Designing a minibinder against a Bacillus DUF4878 domain-containing protein

The site on this Bacillus DUF4878 domain-containing protein mixes greasy side chains with a glutamate-rich helix and polar strands. A binder must cover the nonpolar surface without leaving the polar groups it buries unpaired. Every structure and binding outcome here comes from computation, and nothing has been measured.

Target sequence: MGKLSKKKYGVLTCMVFALGISGCGVEKKKEDENAKAKKEVEKVISDQVKAFNQKDTDAYMKTYSKDIFVYDAIKEENENLLDEYDVKITIDRMKVLSINDKYATIEAKTTAKNKDKSVEYTDNVVKTRFVLEKEKDKWVITSQGMLTAETLDGESLLKERTKKES

Starting binder: MPAEFYLRMMKRMPELVREVLDDPDLSPEARARKAKELLEILDFGNAEAMDLSEDEIFDRLRAVLQ

Predicted complex (target, then binder):
Amino acid sequence: MGKLSKKKYGVLTCMVFALGISGCGVEKKKEDENAKAKKEVEKVISDQVKAFNQKDTDAYMKTYSKDIFVYDAIKEENENLLDEYDVKITIDRMKVLSINDKYATIEAKTTAKNKDKSVEYTDNVVKTRFVLEKEKDKWVITSQGMLTAETLDGESLLKERTKKES
Amino acid sequence: MPAEFYLRMMKRMPELVREVLDDPDLSPEARARKAKELLEILDFGNAEAMDLSEDEIFDRLRAVLQ
Repeated sequence: MGKLSKKKYGVLTCMVFALGISGCGVEKKKEDENAKAKKEVEKVISDQVKAFNQKDTDAYMKTYSKDIFVYDAIKEENENLLDEYDVKITIDRMKVLSINDKYATIEAKTTAKNKDKSVEYTDNVVKTRFVLEKEKDKWVITSQGMLTAETLDGESLLKERTKKES
Repeated sequence: MPAEFYLRMMKRMPELVREVLDDPDLSPEARARKAKELLEILDFGNAEAMDLSEDEIFDRLRAVLQ
């Protein structure tokens, strides 16, 4: 009586346990791969900031895909900024918005301060969205856009840009 | 990047838009890809550009030239 009930219960428990273990193992491996990819994507943004602060245009440009249309324009404007100012950038925070095995989207909030006080400059805080693509096991930036830009006091730089354009 | 980088890129947009729209050697697929790149910069990373049709993307780029 008790032995027969225990045998039936034991078999069902083993079958459920085996199925549960298989599912957990697959789900955990996927989570570990996503966490690794997230860190790799974050490192691309950190490497770009480091290269900019070091005035290393070659390292800066290596964070971009060479296949994007605006590659040469990006390089030219970066070189122009490095010639005009001594801006240093700090990363205030980053947030990976989406990631799969081929594409990622990440937002970063950064503060830019000019260290050369002999030139007029407005220190600013920018929130940027980046799109990255994995090319042959390397994450590279394929797109970026400025979501917000403010002075350190919190005044929007986009309002001043709008007035100047009109 | 500092705000000045993005603002300078914005000043280059009319020229880049003309290049995308007027290059006779681009395949339709390459033209659409380049157009989407420019629109994402112009819309400051607006995710809506990822869902737009090609015609809608081109219409928005043409508006930059006006």

This 66-residue helical binder is the first working design. Each candidate makes substitutions in the working design and is compared with it.

1. Problem: How does the binder fare with Ala3Leu and Glu37Arg? Solution: It ranks lower, so both are dropped. In the first helix, Leu3 keeps the backbone hydrogen bond to target Asn124 and also reaches target Met146 and Leu157. In the second, Arg37 forms a salt bridge with target Glu133 but gives up glutamate's contact with target Ile68 and hydrogen bond to the target Phe69 backbone. Leaving that loop may cost more than the new contacts repay.

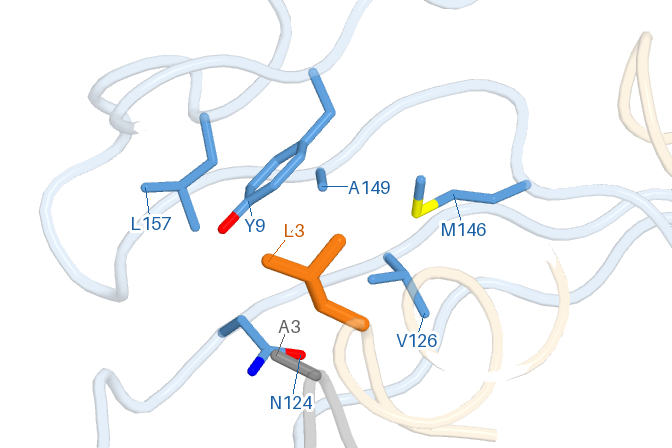
Ala3Leu near target Asn124, Met146 and Leu157, with the old side chain gray, the new one orange and target residues blue. The close-ups each come from a single predicted structure, whose polar contacts are dashed; the text goes by what most predictions agree on, which may be fewer bonds.

2. Problem: What do Asp43Ala, in the second helix, and Met50Gln, in the third, achieve? Solution: The rank is about level, and the working design stays. Neither position touches the target consistently before or after, which probably explains the indifference.

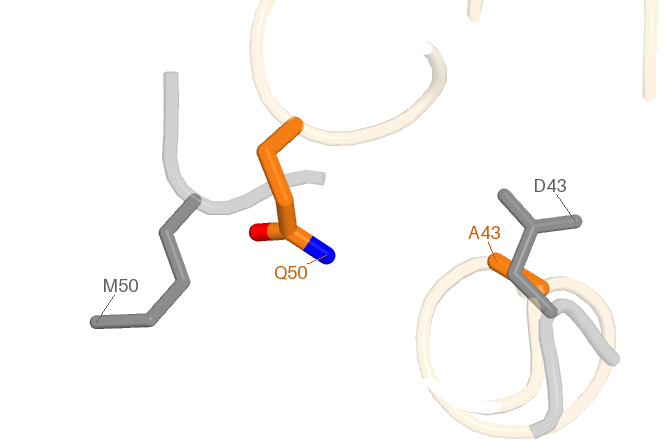
Asp43Ala and Met50Gln, with no target residue close enough to draw.

3. Problem: What follows from Glu4Phe, Phe44Gln and Asn46Phe? Solution: The candidate comes out far behind in the prediction. Phe4 lies against target Tyr121 and Thr122 but cannot keep glutamate's hydrogen bond to Tyr121. Polar Gln44 loses the contact with target Met146, and binder loop position 46 stays clear of the target. Either loss could contribute.

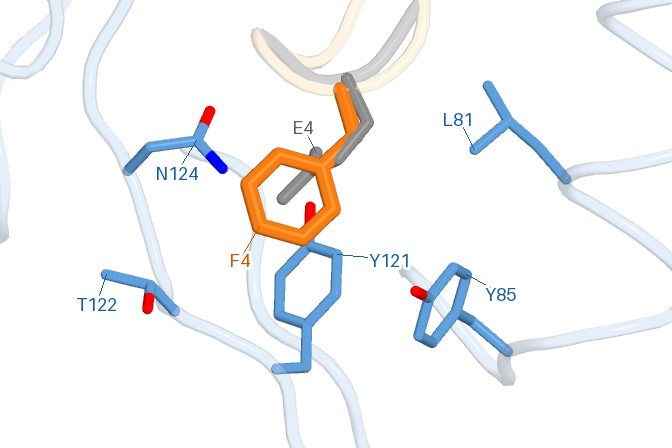
Glu4Phe beside target Tyr121, Thr122 and Asn124.

4. Problem: How do Ala3Leu, Ala32Arg, Glu40Gln and Phe44Met perform together? Solution: They rank higher, and all four enter the working design. Leu3 again adds nonpolar contact with target Met146 and Leu157. Flexible Met44 trades target Met146 for a wider strand surface at Arg129, Gln144, Gly145 and Leu147. Gln40 preserves a hydrogen bond to target Ser143, while Arg32 makes no lasting contact. Broader packing is a plausible cause, though no single substitution is isolated.

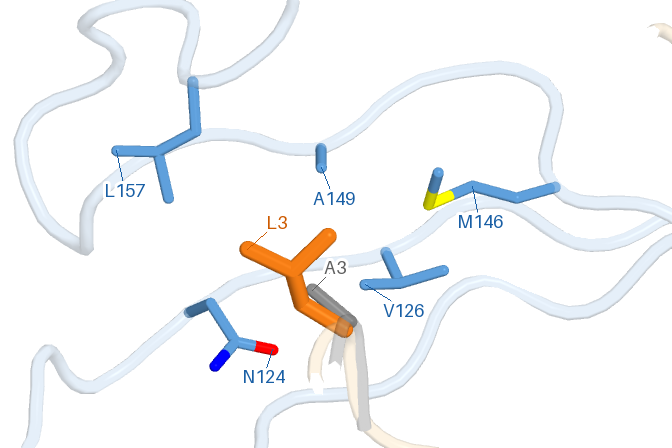
Ala3Leu among target Asn124, Met146, Ala149 and Leu157.

5. Problem: What happens when Glu37Arg and Met50Gln are added? Solution: The pair is predicted to destabilize the complex greatly and is discarded. Glu37 here accepts hydrogen bonds from the backbone of target Phe69 and Val70, which arginine's donor side chain cannot do. Arg37 turns to target Glu133 and Thr142 instead. With Gln50 out of contact, the lost grip on the loop is the likelier cause.

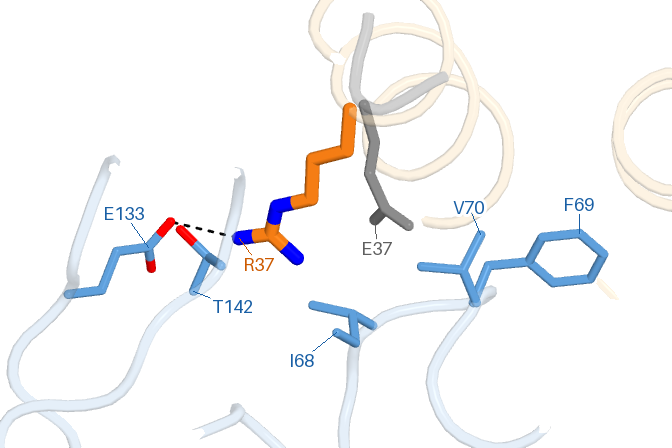
Glu37Arg with target Phe69, Val70, Glu133 and Thr142.

6. Problem: Where do Leu39Arg, Asp43Ala and Met50Gln leave the binder? Solution: They come out ahead in the prediction and are carried forward. Gln50, whose amide can both donate and accept, now hydrogen-bonds to target Arg129 and Ser143 and rests against target Val131. Small Ala43 grazes the target strand from Ser143 to Met146, and Arg39 has no steady partner. The substitutions at 43 and 50 are neutral in candidate 2, so any benefit seems to depend on Arg39 or the substitutions from candidate 4.

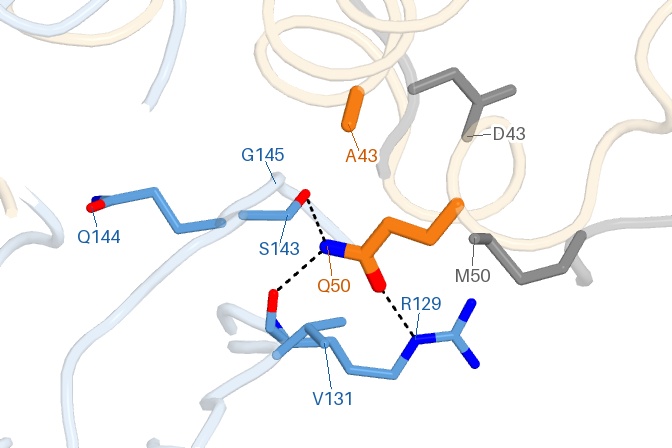
Met50Gln and Asp43Ala near target Arg129, Val131 and Ser143, with the old binder laid onto the new pose.

7. Problem: What is the effect of Phe5Leu, Glu19Arg and Glu37Asp? Solution: This candidate ranks much lower. Leu5 meets target Tyr60 and Glu77, whereas the phenyl ring lay on target Ile74. The binder shifts, and its Met1 leaves target Phe52 and Tyr60. Arg19 and Asp37 both contact target Phe69, Asp37 with a backbone hydrogen bond, but apparently cannot compensate. The ring may help seat the first helix.

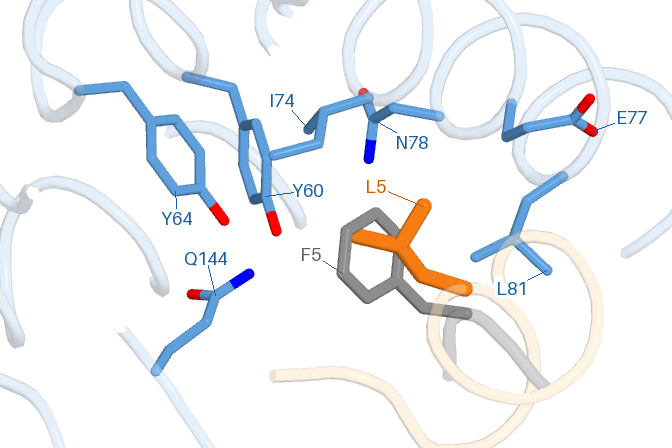
Phe5Leu among target Tyr60, Ile74, Glu77 and Leu81.

8. Problem: How does Glu4Phe paired with Arg12Asn compare? Solution: It falls far behind in the prediction. Phe4 covers target Leu81, Tyr85 and Tyr121 but forfeits hydrogen bonds to Tyr121 and Asn124. Short, neutral Asn12 loses the salt bridges to target Glu76 and Glu77 and finds no replacement. Polar pairing disappears at two places, and their shares of the cost cannot be separated.

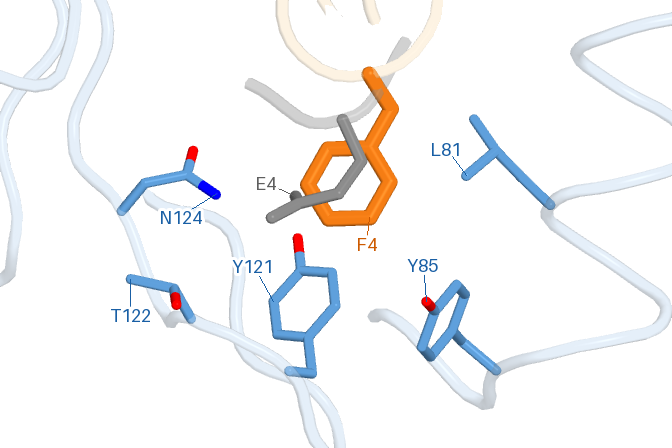
Glu4Phe with target Leu81, Tyr85, Tyr121 and Asn124.

9. Problem: What comes of Phe5Val, Arg8Lys and Ala47Gly? Solution: They are predicted to destabilize the complex. Val5 leaves target Ile74 for Glu77 and Asn78, and the binder again shifts, pulling its Met1 off target Phe52 and Tyr60. Lys8 keeps the charge but not the salt bridges to target Glu77 and Glu84. Gly47, in the third helix, loses alanine's packing and its backbone hydrogen bonds to target Arg129 and Met146, perhaps through added flexibility.

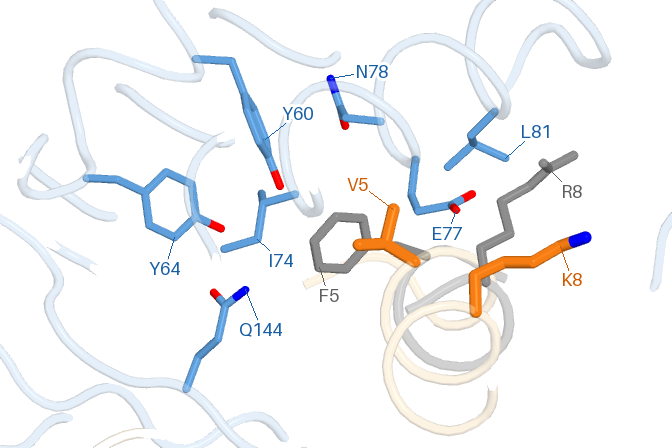
Phe5Val and Arg8Lys near target Ile74, Glu77 and Asn78.

10. Problem: How does the binder respond to Met1Gln, Leu3Ala, Tyr6Glu and Arg8Tyr? Solution: It ranks far lower, and its pose moves. Gln1 swaps packing on target Phe52 and Tyr60 for hydrogen bonds, and Ala3 no longer reaches target Met146 or Leu157. Glu6 pairs with target Arg161 but loses tyrosine's hydrogen bonds to target Thr128 and Gln144. Tyr8 replaces two salt bridges with a hydrogen bond to target Glu76. The new polar contacts seem a poor substitute for the original fit.

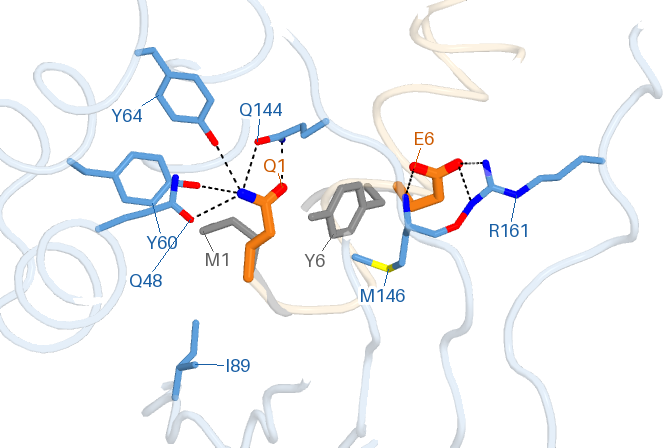
Met1Gln and Tyr6Glu with target Gln48, Tyr60, Gln144 and Arg161.

11. Problem: What do Tyr6Asn, Arg12His, Met44Pro and Ala47Gln do? Solution: They are predicted to destabilize the complex severely. Asn6 retains only target Met146, and His12 has one hydrogen bond to target Glu77 in place of salt bridges. Pro44 moves from target Ile74 and Gln144 toward Gly145, Met146 and Leu147, and may strain its helix. Gln47 loses all of alanine's contacts, possibly because it is too large to lie against the strand.

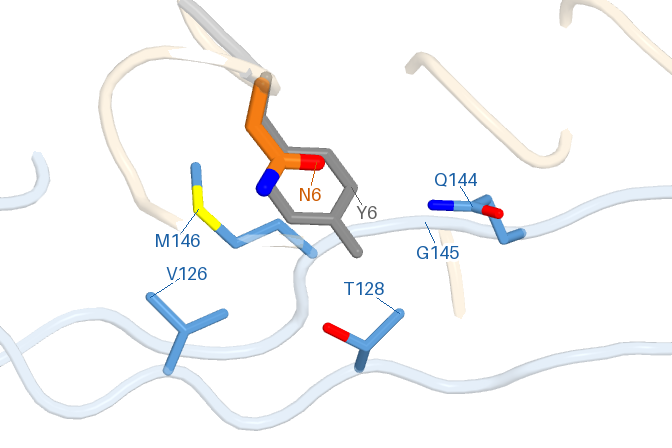
Tyr6Asn near target Thr128, Gln144 and Met146.

12. Problem: What is the result of Arg8Asn with Arg12Tyr? Solution: The prediction is essentially a tie, and the arginines remain. Their salt bridges to target Glu76, Glu77 and Glu84 vanish, but both replacements hydrogen-bond to Glu77, and binder Phe5 gains contact with target Glu77 and Leu81. Neutral donors thus appear sufficient here, perhaps because water competes for such charges.

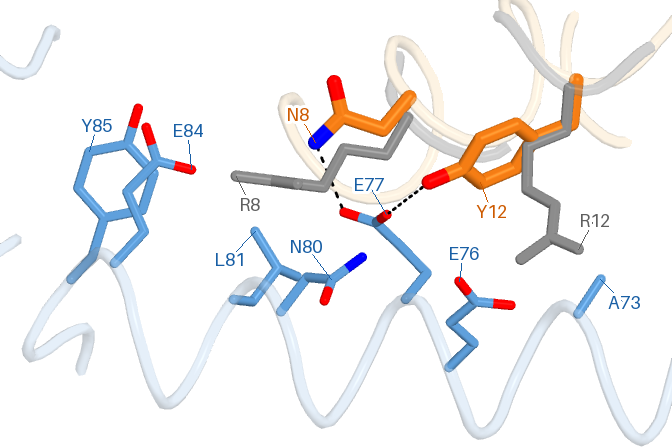
Arg8Asn and Arg12Tyr facing target Glu76, Glu77 and Glu84.

13. Problem: Where does Glu4Thr with Gln40Leu rank? Solution: It ranks about the same, and neither is adopted. Thr4 loses the bond to target Asn124, but unlike phenylalanine it still hydrogen-bonds to target Tyr121, while touching Leu81 and Tyr85. Leu40 keeps contact with target Ile68 and Val70 without glutamine's bond to the Phe69 backbone, suggesting that this bond is dispensable.

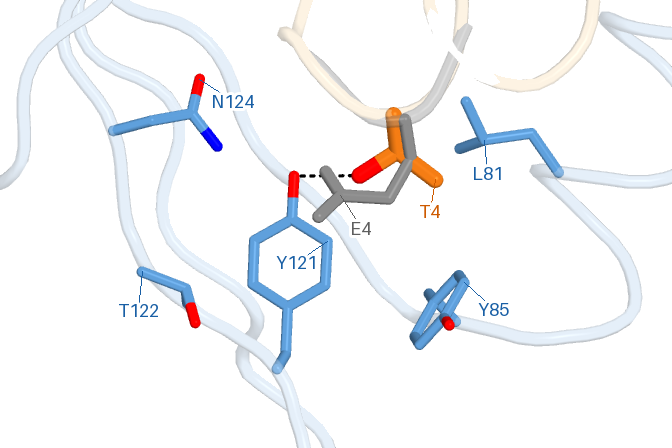
Glu4Thr beside target Leu81, Tyr85 and Tyr121.

14. Problem: What about Leu3Ile, Phe5His, Tyr6Phe and Met9Gln? Solution: The candidate comes out far behind, with no reliably predicted placement on the target, so its contacts cannot explain the result. Chemically, His5 and Gln9 put polar groups where nonpolar ones met target Ile74, Phe6 lacks the hydroxyl for target Thr128 and Gln144, and Ile3 branches nearer the backbone. Any of these might matter.

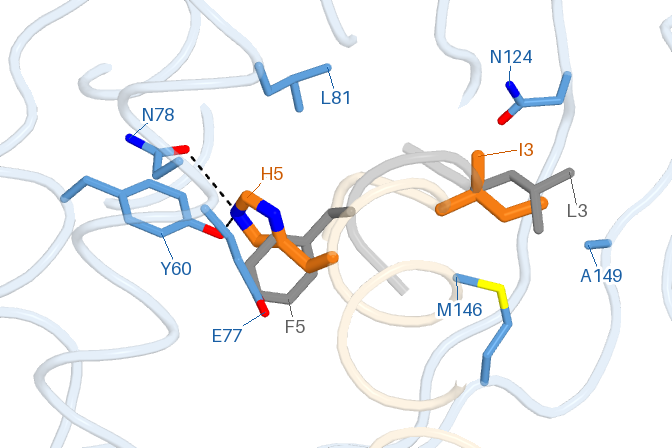
Leu3Ile and Phe5His with target Glu77, Leu81, Asn124 and Met146.

15. Problem: How do Met1Gln, Glu4Phe and Glu37Phe fare? Solution: They rank lower. Gln1 makes only glancing contacts where methionine nestled against target Phe52 and Tyr60, and Phe4 again gives up hydrogen bonds to target Tyr121 and Asn124. Phe37 touches target Phe69 just as glutamate does, so the N-terminal changes are the likelier liability.

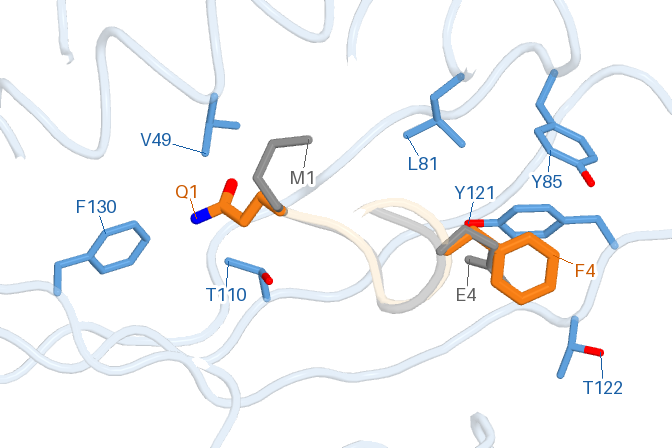
Met1Gln and Glu4Phe near target Tyr85, Thr110 and Tyr121.

16. Problem: What results from Glu37Arg with Leu61Gly? Solution: The pair ranks higher and joins the working design. Unlike in candidates 1 and 5, Glu37 has no loop hydrogen bonds to lose, and Arg37 stays on target Phe69. Gly61, in the fourth helix, is away from the interface. Binder Ala43 gains a backbone hydrogen bond with target Met146, but other packing is lost, and the contacts do not clearly explain the gain.

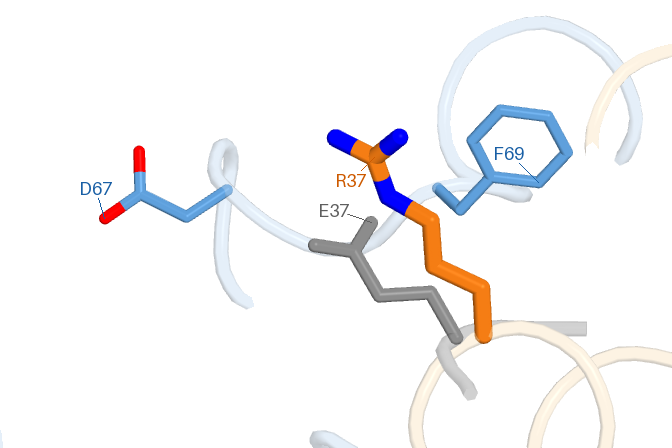
Glu37Arg beside target Asp67 and Phe69.

Candidate 16 is the best overall and ranks far above the start, with a confidently predicted interface. It carries Ala3Leu, Ala32Arg, Glu37Arg, Leu39Arg, Glu40Gln, Asp43Ala, Phe44Met, Met50Gln and Leu61Gly.

Final binder: MPLEFYLRMMKRMPELVREVLDDPDLSPEARRRKAKRLRQILAMGNAEAQDLSEDEIFDRGRAVLQ

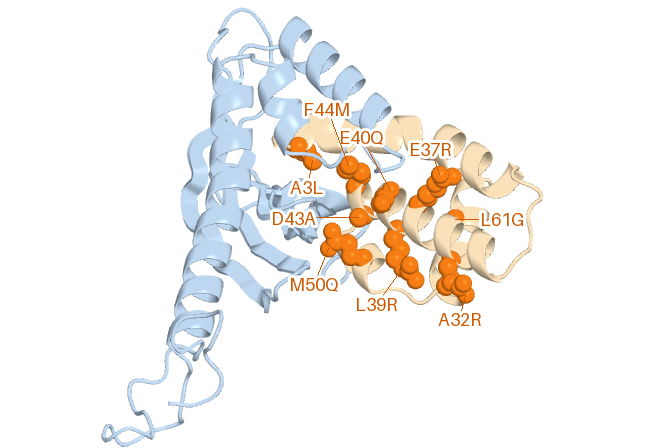
The final complex, with the target pale blue, the binder pale orange and side chains that differ from the start as orange spheres.

What does this target want? Since substitutions always come in groups, each preference is an inference. At the binder's N-terminal end, the predictions favor nonpolar anchors: Met1 on target Phe52 and Tyr60, Leu3 toward target Leu157, and Phe5 and Met9 on target Ile74. They also favor Tyr6 bonding to target Thr128 and Gln144, and a hydrogen-bonding residue at position 4 for target Tyr121. Positions 8 and 12 suit donors that reach target Glu77, charged or not.

Farther along, the predictions favor covering target Phe69 with binder Leu16, Val20, Ile41 and position 37, and keeping flexible, nonpolar Met44. Small alanines at 43 and 47 let the binder backbone pair with target Met146, while Gln50 supplies an amide for target Arg129 and Ser143.

The predictions argue against shrinking Phe5 or Tyr6, making position 1 polar, placing phenylalanine at 4, or replacing Ala47 with glycine or glutamine. They also disfavor trading hydrogen bonds with the target's Phe69 loop for a salt bridge to its Glu133.